Designing a minibinder against ErfK/YbiS/YcfS/YnhG

How does a small helical protein hold on to a surface made largely of loops? This site, on an ErfK/YbiS/YcfS/YnhG protein from Propionibacteriaceae, mixes nonpolar side chains, exposed backbone and charged groups. A binder has to cover the greasy parts without leaving polar atoms stranded away from water.

The target sequence is: MASLKVGQTSPAGGGNYVMWVKAENHVYLVQRGAVTRVMLTTGLPWKTPSGVYSVKYKQRNSSSLDAGHAWTLPYFVAFWRRPGASGDIAFHQVPHDAKGNLAQPLATLGFPGYASDGCARMGPADALAIWEFTKVGTKVVVR

The starting binder, 63 residues long, is: MTDEEMEALVRAILEGSRQGKERLGWREVEEVTAESLLAAFRRRHPDDPEAQARFERVLDRYF

The predicted pose of the binder on its target:
């Protein structure tokens, strides 16, 4: 499927929502049914089923511990709790540690290779854009 | 993007794949192939066939 451009009608219908197209490693902002922003992401597609969700909560900074390594996850916008998981699936900025090291290079966003534990990792400007666009209850379409 | 930047990107992606497979196992991570990387690059740069062709040549060095 060809990627959408700003101004195109979203195939997921009218309204305002965030749309994650897993196979493309793209996240779109959709306003009044039209794409207004195209963003790159890295996730782990099989851990978030396709469907319609809503934003559950937001945290300016969340945290995680991965194999003993502590991460800060800025602009954390959560929309689903996987059954049996200790954490939520969210959009957030690429994590950084206390030394400022990134969990992945920003240039690799949108490509296969790196994987999260299920969340959609975003570059800083895109994470902020999603943060500013969303509130609790905002629709999230995962395709 | 220069050829050097494209090579650095490919190396970073392959390292990410190696790390992900170690952390999550072979079945958990998206397969990295010349085809999948070129598809992702074309999605990022749909209006730049010259860059796409250069990236395809860079990929030949790794696959």
């Amino acid at each position: 499927m060809a990627s959408l451009k700003v101004g195109q009608t979203s195939p997921a219908g009218g309204g305002n929502y965030v749309m994650w197209v897993k196979a493309e490693n793209h996240v779109y902002l959709v306003q009044r049914g039209a794409v207004t922003r195209v963003m790159l992401t890295t996730g782990l597609p099989w851990k978030t089923p396709s469907g319609v969700y809503s934003v559950k909560y937001k945290q300016r900074n969340s945290s995680s511990l991965d194999a003993g390594h502590a991460w800060t996850l800025p602009y954390f916008v959560a929309f689903w709790r996987r059954p049996g998981a200790s954490g939520d699936i969210a959009f957030h900025q690429v994590p950084h540690d206390a030394k400022g090291n990134l969990a992945q290079p920003l240039a690799t966003l949108g490509f296969p290779g790196y994987a999260s534990d299920g969340c959609a990792r975003m570059g800083p400007a895109d994470a902020l854009a999603i943060w500013e666009f969303t509130k609790v209850g905002t629709k999230v379409v995962v395709r | 993007m220069t050829d050097e930047e494209m090579e650095a990107l490919v190396r970073a992606i392959l390292e990410g794949s190696r790390q992900g497979k170690e952390r999550l196992g072979w079945r958990e991570v998206e397969e990295v192939t010349a085809e999948s990387l070129l598809a992702a690059f074309r999605r990022r740069h749909p209006d730049d066939p010259e860059a796409q062709a250069r990236f395809e040549r860079v990929l030949d060095r790794y696959f």

The binder meets the target with two helices and the loop between them. Each design is built on the running best, initially this starting sequence, and all mutations are in the binder. Every structure and outcome here is a computed prediction, not a laboratory measurement.

Once S17D is made, the binder is predicted to grip the target far more loosely than the running best does. S17, in the first helix, lies against target G113. The aspartate variant yields no reliable bound structure, so we can only speculate that a charge is hard to accommodate so near the target's backbone.

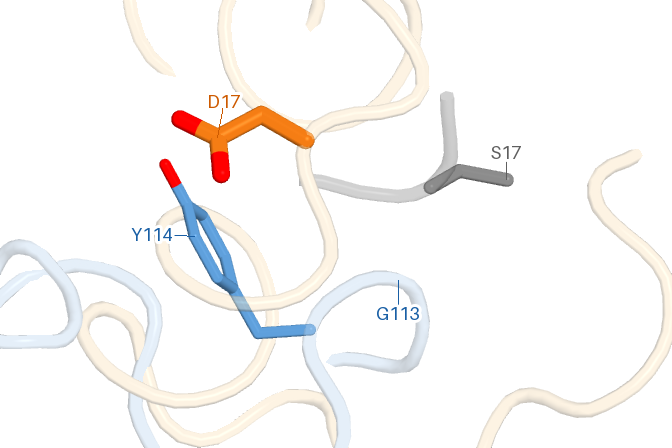
S17D, overlaid on the earlier pose, near target G113 and Y114, with the old side chain gray, the new one orange and target residues blue. Each close-up shows one of several predicted models, with close polar atoms joined by dashes; the discussion ignores those that don't recur across predictions.

L9A/D47E greatly weakens predicted binding. L9, in the first helix, rests on target A107, T108 and F111, whereas alanine only grazes T108. Binder position 47, in a loop, skims target K5 with either acid. Lost nonpolar contact is the likely cause, though this pair alone cannot establish that.

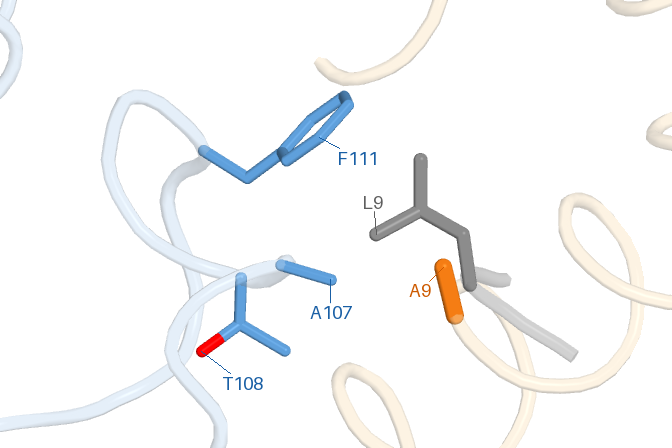
L9A beside target A107, T108 and F111.

E30R is evaluated for its effect on binding, and the computed call is neutral. E30, in the connecting loop, leans on target P112, while arginine finds no lasting partner. Neither that contact nor the negative charge seems to matter much.

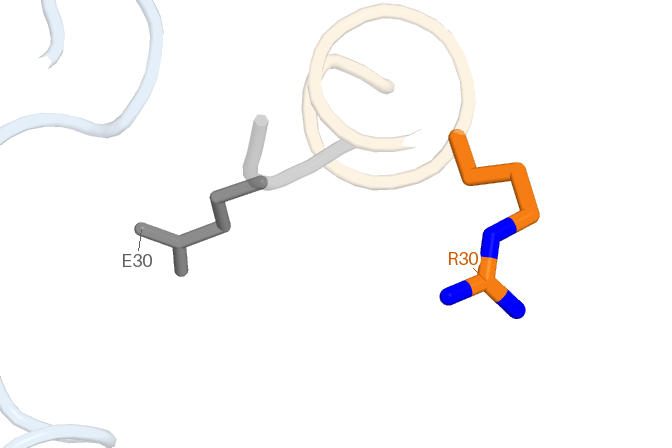
E30R, with the old binder overlaid on the new pose and no target residue near enough to draw.

The S36T/A40W variant is compared with the running best, and its predicted binding is far worse. In the second helix, S36 brushes target P112 and A40 sits against target F111. The variant cannot be placed with confidence. A bulky indole may crowd this spot, but the threonine arrives with it.

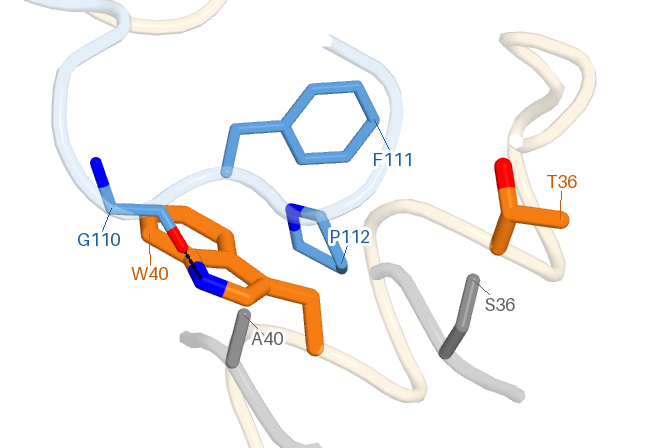
S36T/A40W near target G110, F111 and P112.

For A12I/A40M, the predicted effect on binding is strongly unfavorable. In the first helix, I12 presses on target P105, T108 and Y114, which alanine hardly reaches, and makes a backbone hydrogen bond to Y114. M40 adds target G110 to its F111 contact. Meanwhile, binder R43 loses its hold on target E24. The larger side chains may shift the binder, so added contact need not mean a better fit.

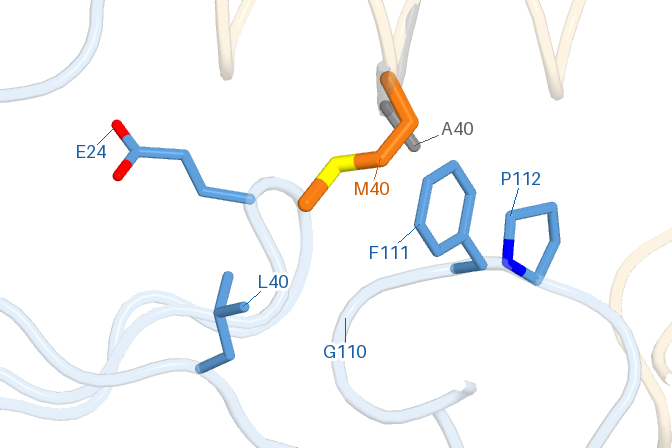
A40M among target E24, L40, G110, F111 and P112.

If A40R is made, the binder is expected to bind about equally well. Arginine keeps the contact with target F111, reaches P112, and hydrogen bonds to N25 and the backbone of A23. Binder R43 gives up its bond to the target E24 backbone, so gains and losses may cancel. Evidently a long side chain can fit here.

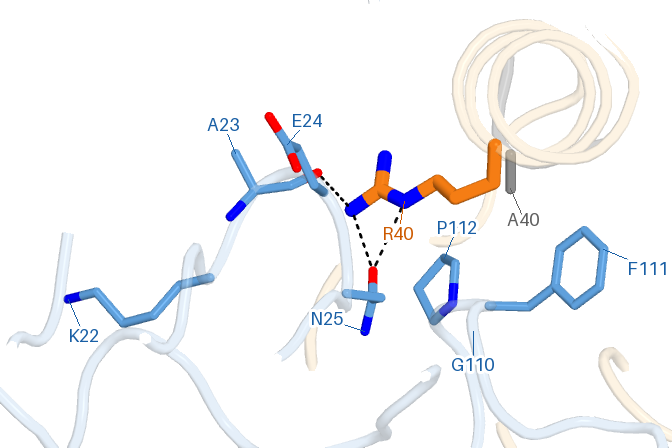
A40R near target A23, N25, F111 and P112.

Once V29E/V32M is made, the modelled grip is looser than that of the running best. Both lie in the connecting loop. Position 29 trades a faint touch on target A115 for one on W46, and M32 extends from valine's partner, target P112, to G113. Binder R23 loses its salt bridge to target D117, a possible cost that we cannot assign to either mutation.

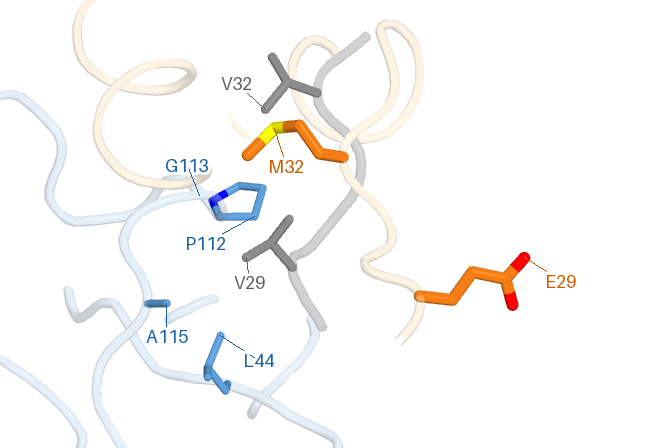
V29E/V32M near target L44, P112, G113 and A115.

V32H sharply weakens predicted binding. Histidine still meets target P112, but binder S17 swaps its snug contact with target G113 for a backbone hydrogen bond. The contacts do not explain so large a drop. Perhaps compact, nonpolar valine suits the proline ring better than a larger, polar imidazole does.

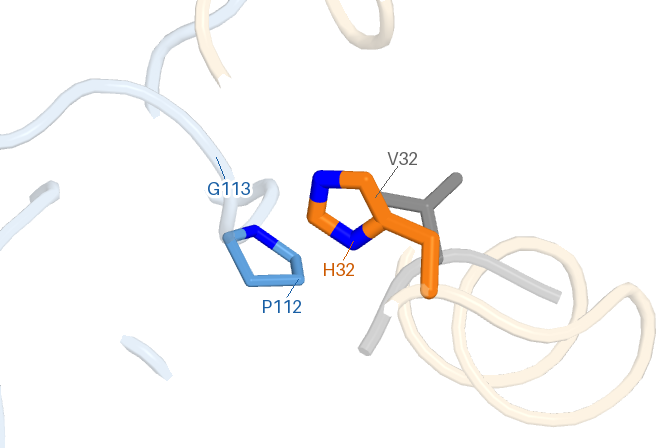
V32H beside target P112 and G113.

Q19H/R23K receives an unfavorable call for predicted binding. In the first helix, position 19 loses a marginal contact with target Y114. R23 bonds to the target A115 backbone and pairs with D117, while lysine instead pairs with target D66. Arginine's broad guanidinium group can serve two partners more readily, which may explain the loss, although Q19H could contribute.

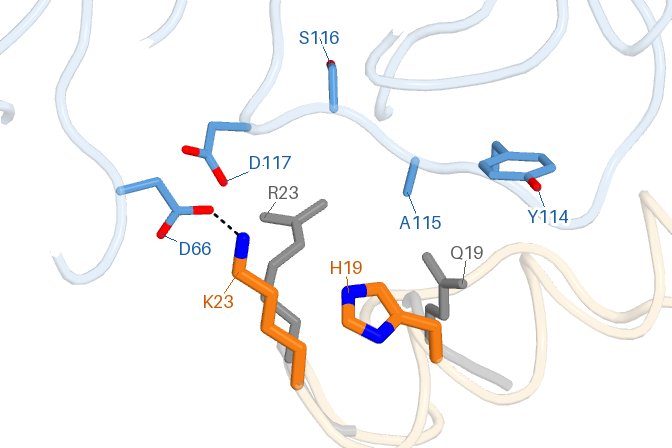
Q19H/R23K near target D66, Y114, A115 and D117.

Against the running best, the E30I variant's predicted binding is judged equivalent. Isoleucine keeps glutamate's contact with target P112 and adds L44, W46 and A115. These nonpolar contacts look attractive but bring no clear gain. Acidic, basic and greasy side chains all serve about equally here.

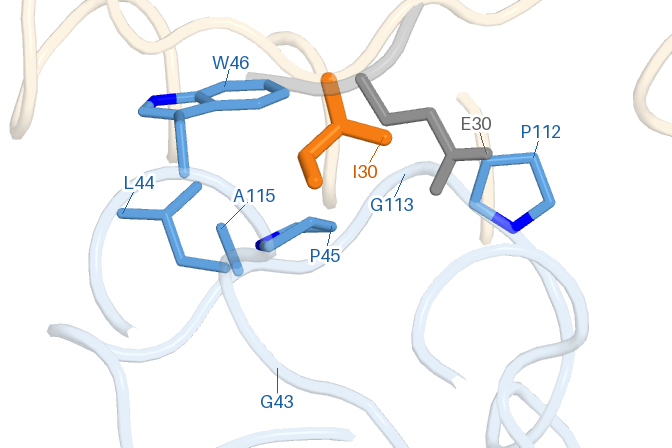
E30I among target L44, W46, P112 and A115.

For F41Y, the computed effect on binding is neutral. Either ring, projecting from the second helix, lies against target F111, and the added hydroxyl appears to be tolerated. Binder L24 parts from target L44, as it does in several weaker designs, so that contact alone seems dispensable.

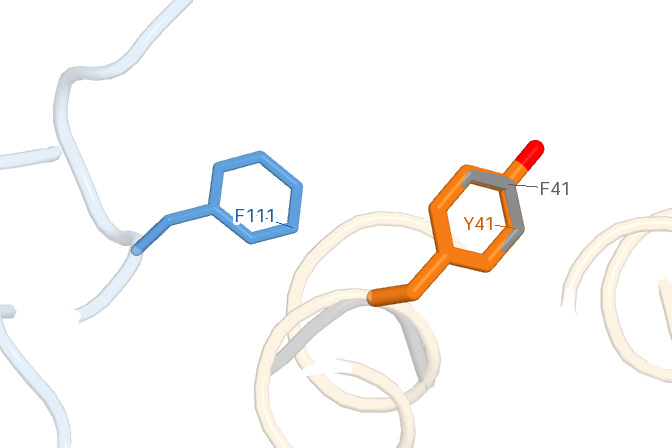
F41Y beside target F111.

If L9A is made alone, the binder is predicted to bind far worse. Again, leucine's contacts with target A107, T108 and F111 shrink to a light touch on T108. Binder F55 comes against F111 without rescuing the design. This mutation is therefore enough to account for the outcome of L9A/D47E.

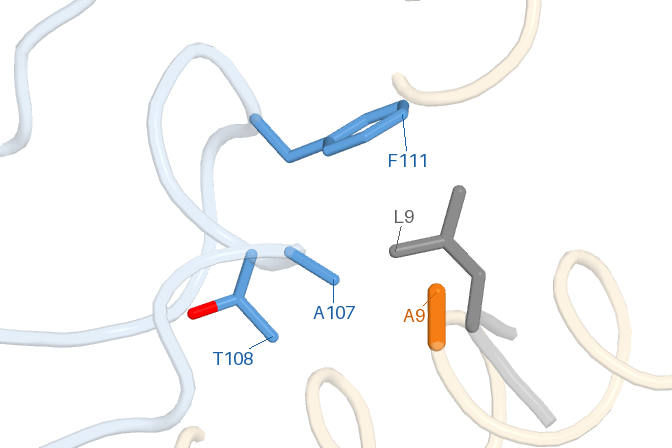
L9A on its own, facing target A107, T108 and F111.

Once S17V/S36N is made, the binder is expected to hold the target more loosely. V17 only skims target P112, G113 and Y114, where serine nestles against G113, and N36 loses serine's slight contact with P112. Binder G16 and Q19 engage target Y114, but L9 leaves T108 and F111. The first helix seems to shift at the expense of its leucine, though either mutation could be responsible.

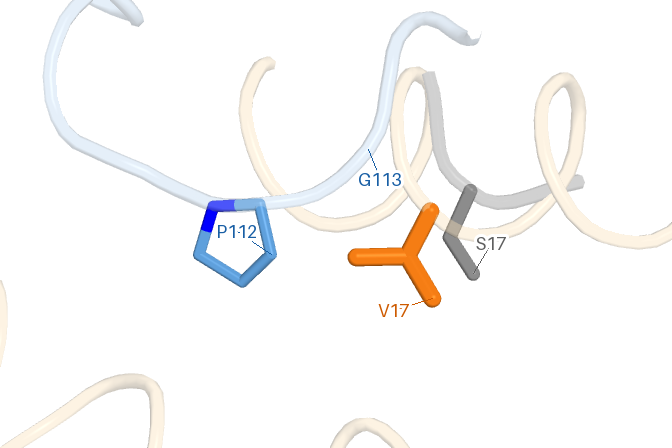
S17V beside target P112 and G113.

E28G/S36T leaves predicted binding essentially unchanged. Loop residue E28 makes a backbone hydrogen bond to target W46, whereas glycine just brushes target L44. T36, like serine, scarcely meets target P112. Since threonine is tolerated here, tryptophan becomes the likelier cause of the S36T/A40W result.

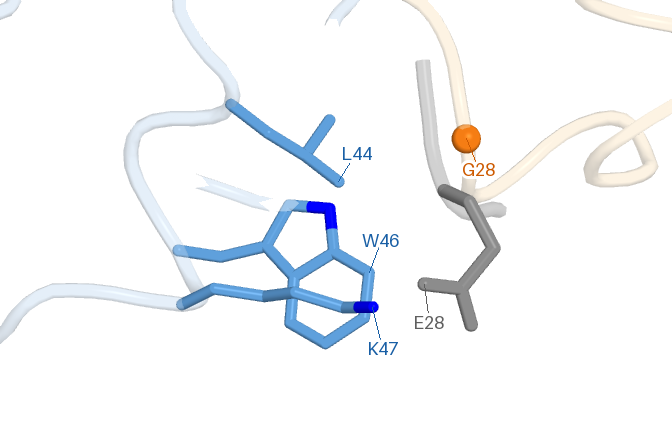
E28G near target L44, W46 and K47.

L9W is evaluated, and the computed call on binding is strongly unfavorable. Leucine's fit against target A107, T108 and F111 gives way to a complex with no dependable arrangement. Taken with L9A, this suggests a space of definite size, which alanine underfills and tryptophan overfills.

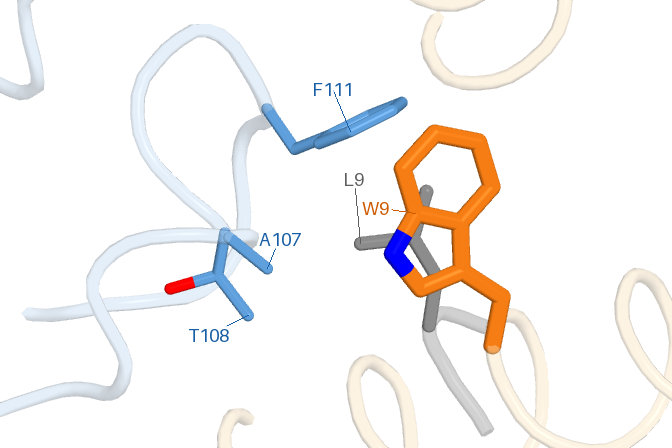
L9W near target A107, T108 and F111.

The V32Q variant's predicted binding is judged worse than that of the running best. Glutamine keeps valine's contact with target P112 and reaches G113, while binder E30 slips off P112. Methionine, histidine and glutamine are all larger than valine and all appear in weaker designs, suggesting a preference for a compact side chain.

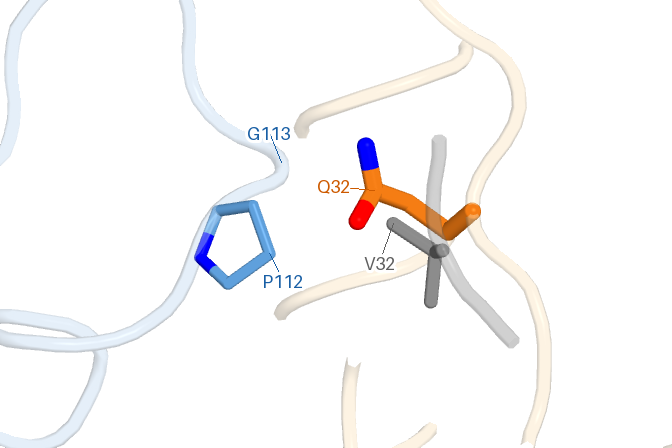
V32Q beside target P112 and G113.

For G20N/L37A, the predicted effect on binding is favorable. G20, in the first helix, has no steady partner, but asparagine hydrogen bonds to the target G113 backbone and lies against Y114 and A115. In the second helix, shortening L37 leaves only slight contact with target F111 and P112. Binder S17 now meets G113 through a backbone hydrogen bond. An amide suits exposed backbone, and alanine may let the loop settle, but their contributions cannot be separated. This design becomes the running best, and both mutations carry forward.

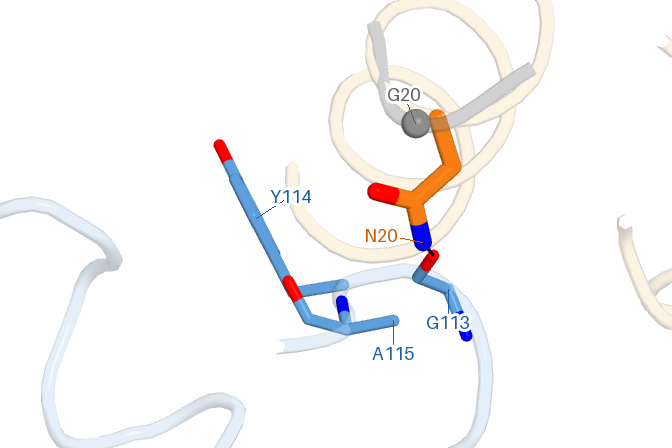
G20N beside target G113, Y114 and A115.

If R44I is made, the binder is predicted to bind better. In the running best, R44 of the second helix lies across target L40 and F111 and hydrogen bonds to the A107 backbone. Isoleucine gives up that bond, keeps both nonpolar partners and adds target G110. It plausibly covers this greasy patch without the cost of partly burying a charge. R44I joins the running best.

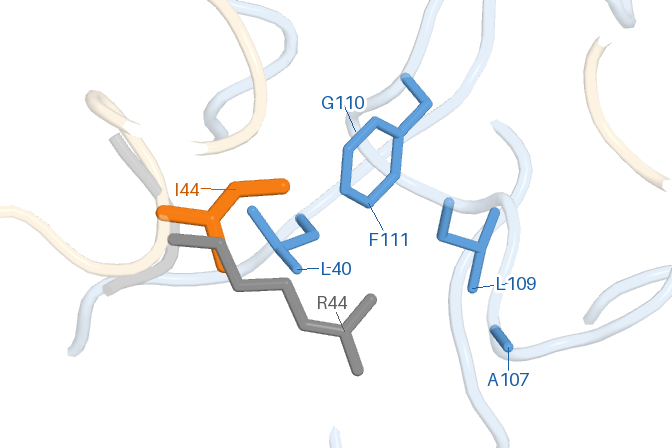
R44I among target L40, A107, L109, G110 and F111.

Once E28H is made, the binder is expected to grip about as tightly as the running best does. Glutamate and histidine both rest against target W46, so this loop contact seems not to need a negative charge. The mutation is not kept.

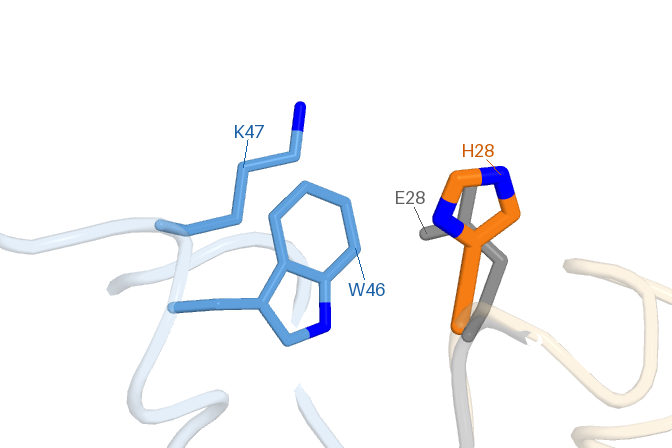
E28H near target W46 and K47.

The best design overall is G20N/L37A/R44I, with a confidently modelled interface and far better predicted binding than the starting binder.

Its sequence is: MTDEEMEALVRAILEGSRQNKERLGWREVEEVTAESALAAFRRIHPDDPEAQARFERVLDRYF

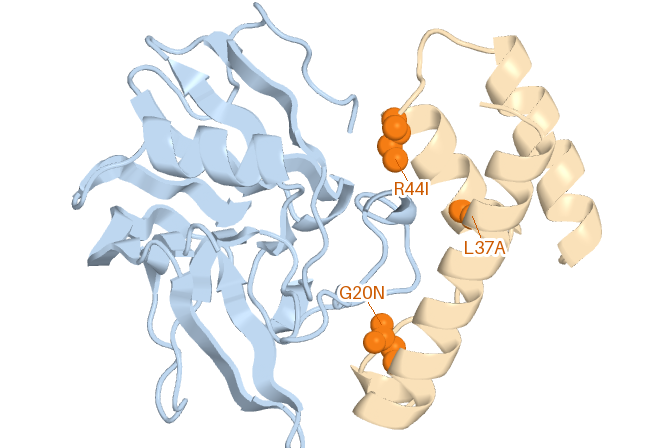
The final complex, with the target pale blue, the binder pale orange and the side chains that differ from the start as orange spheres.

For this target, the predictions favor a closely fitted nonpolar surround for its F111, supplied by binder L9, I13, A40, F41 and I44. Position 9 does best with leucine, position 44 prefers isoleucine to arginine, and position 41 accepts phenylalanine or tyrosine. Against target P112, a compact valine at binder position 32 is favored.

The polar contacts belong around that core. Binder N20, introduced together with A37, bonds to the target G113 backbone, and binder R23 engages target A115 and D117. In the final model, binder R43 also bonds to the target E24 backbone, and binder D47 pairs with target K5. Binder positions 28 and 30 tolerate varied chemistry.

The predictions argue against alanine or tryptophan at binder position 9, aspartate at 17 and larger side chains at 32. With less certainty, because they appear only in pairs, they also disfavor valine at 17, lysine at 23, tryptophan at 40 and the combination A12I/A40M. Throughout, they favor a side chain that suits its surroundings over one that merely touches more of the target.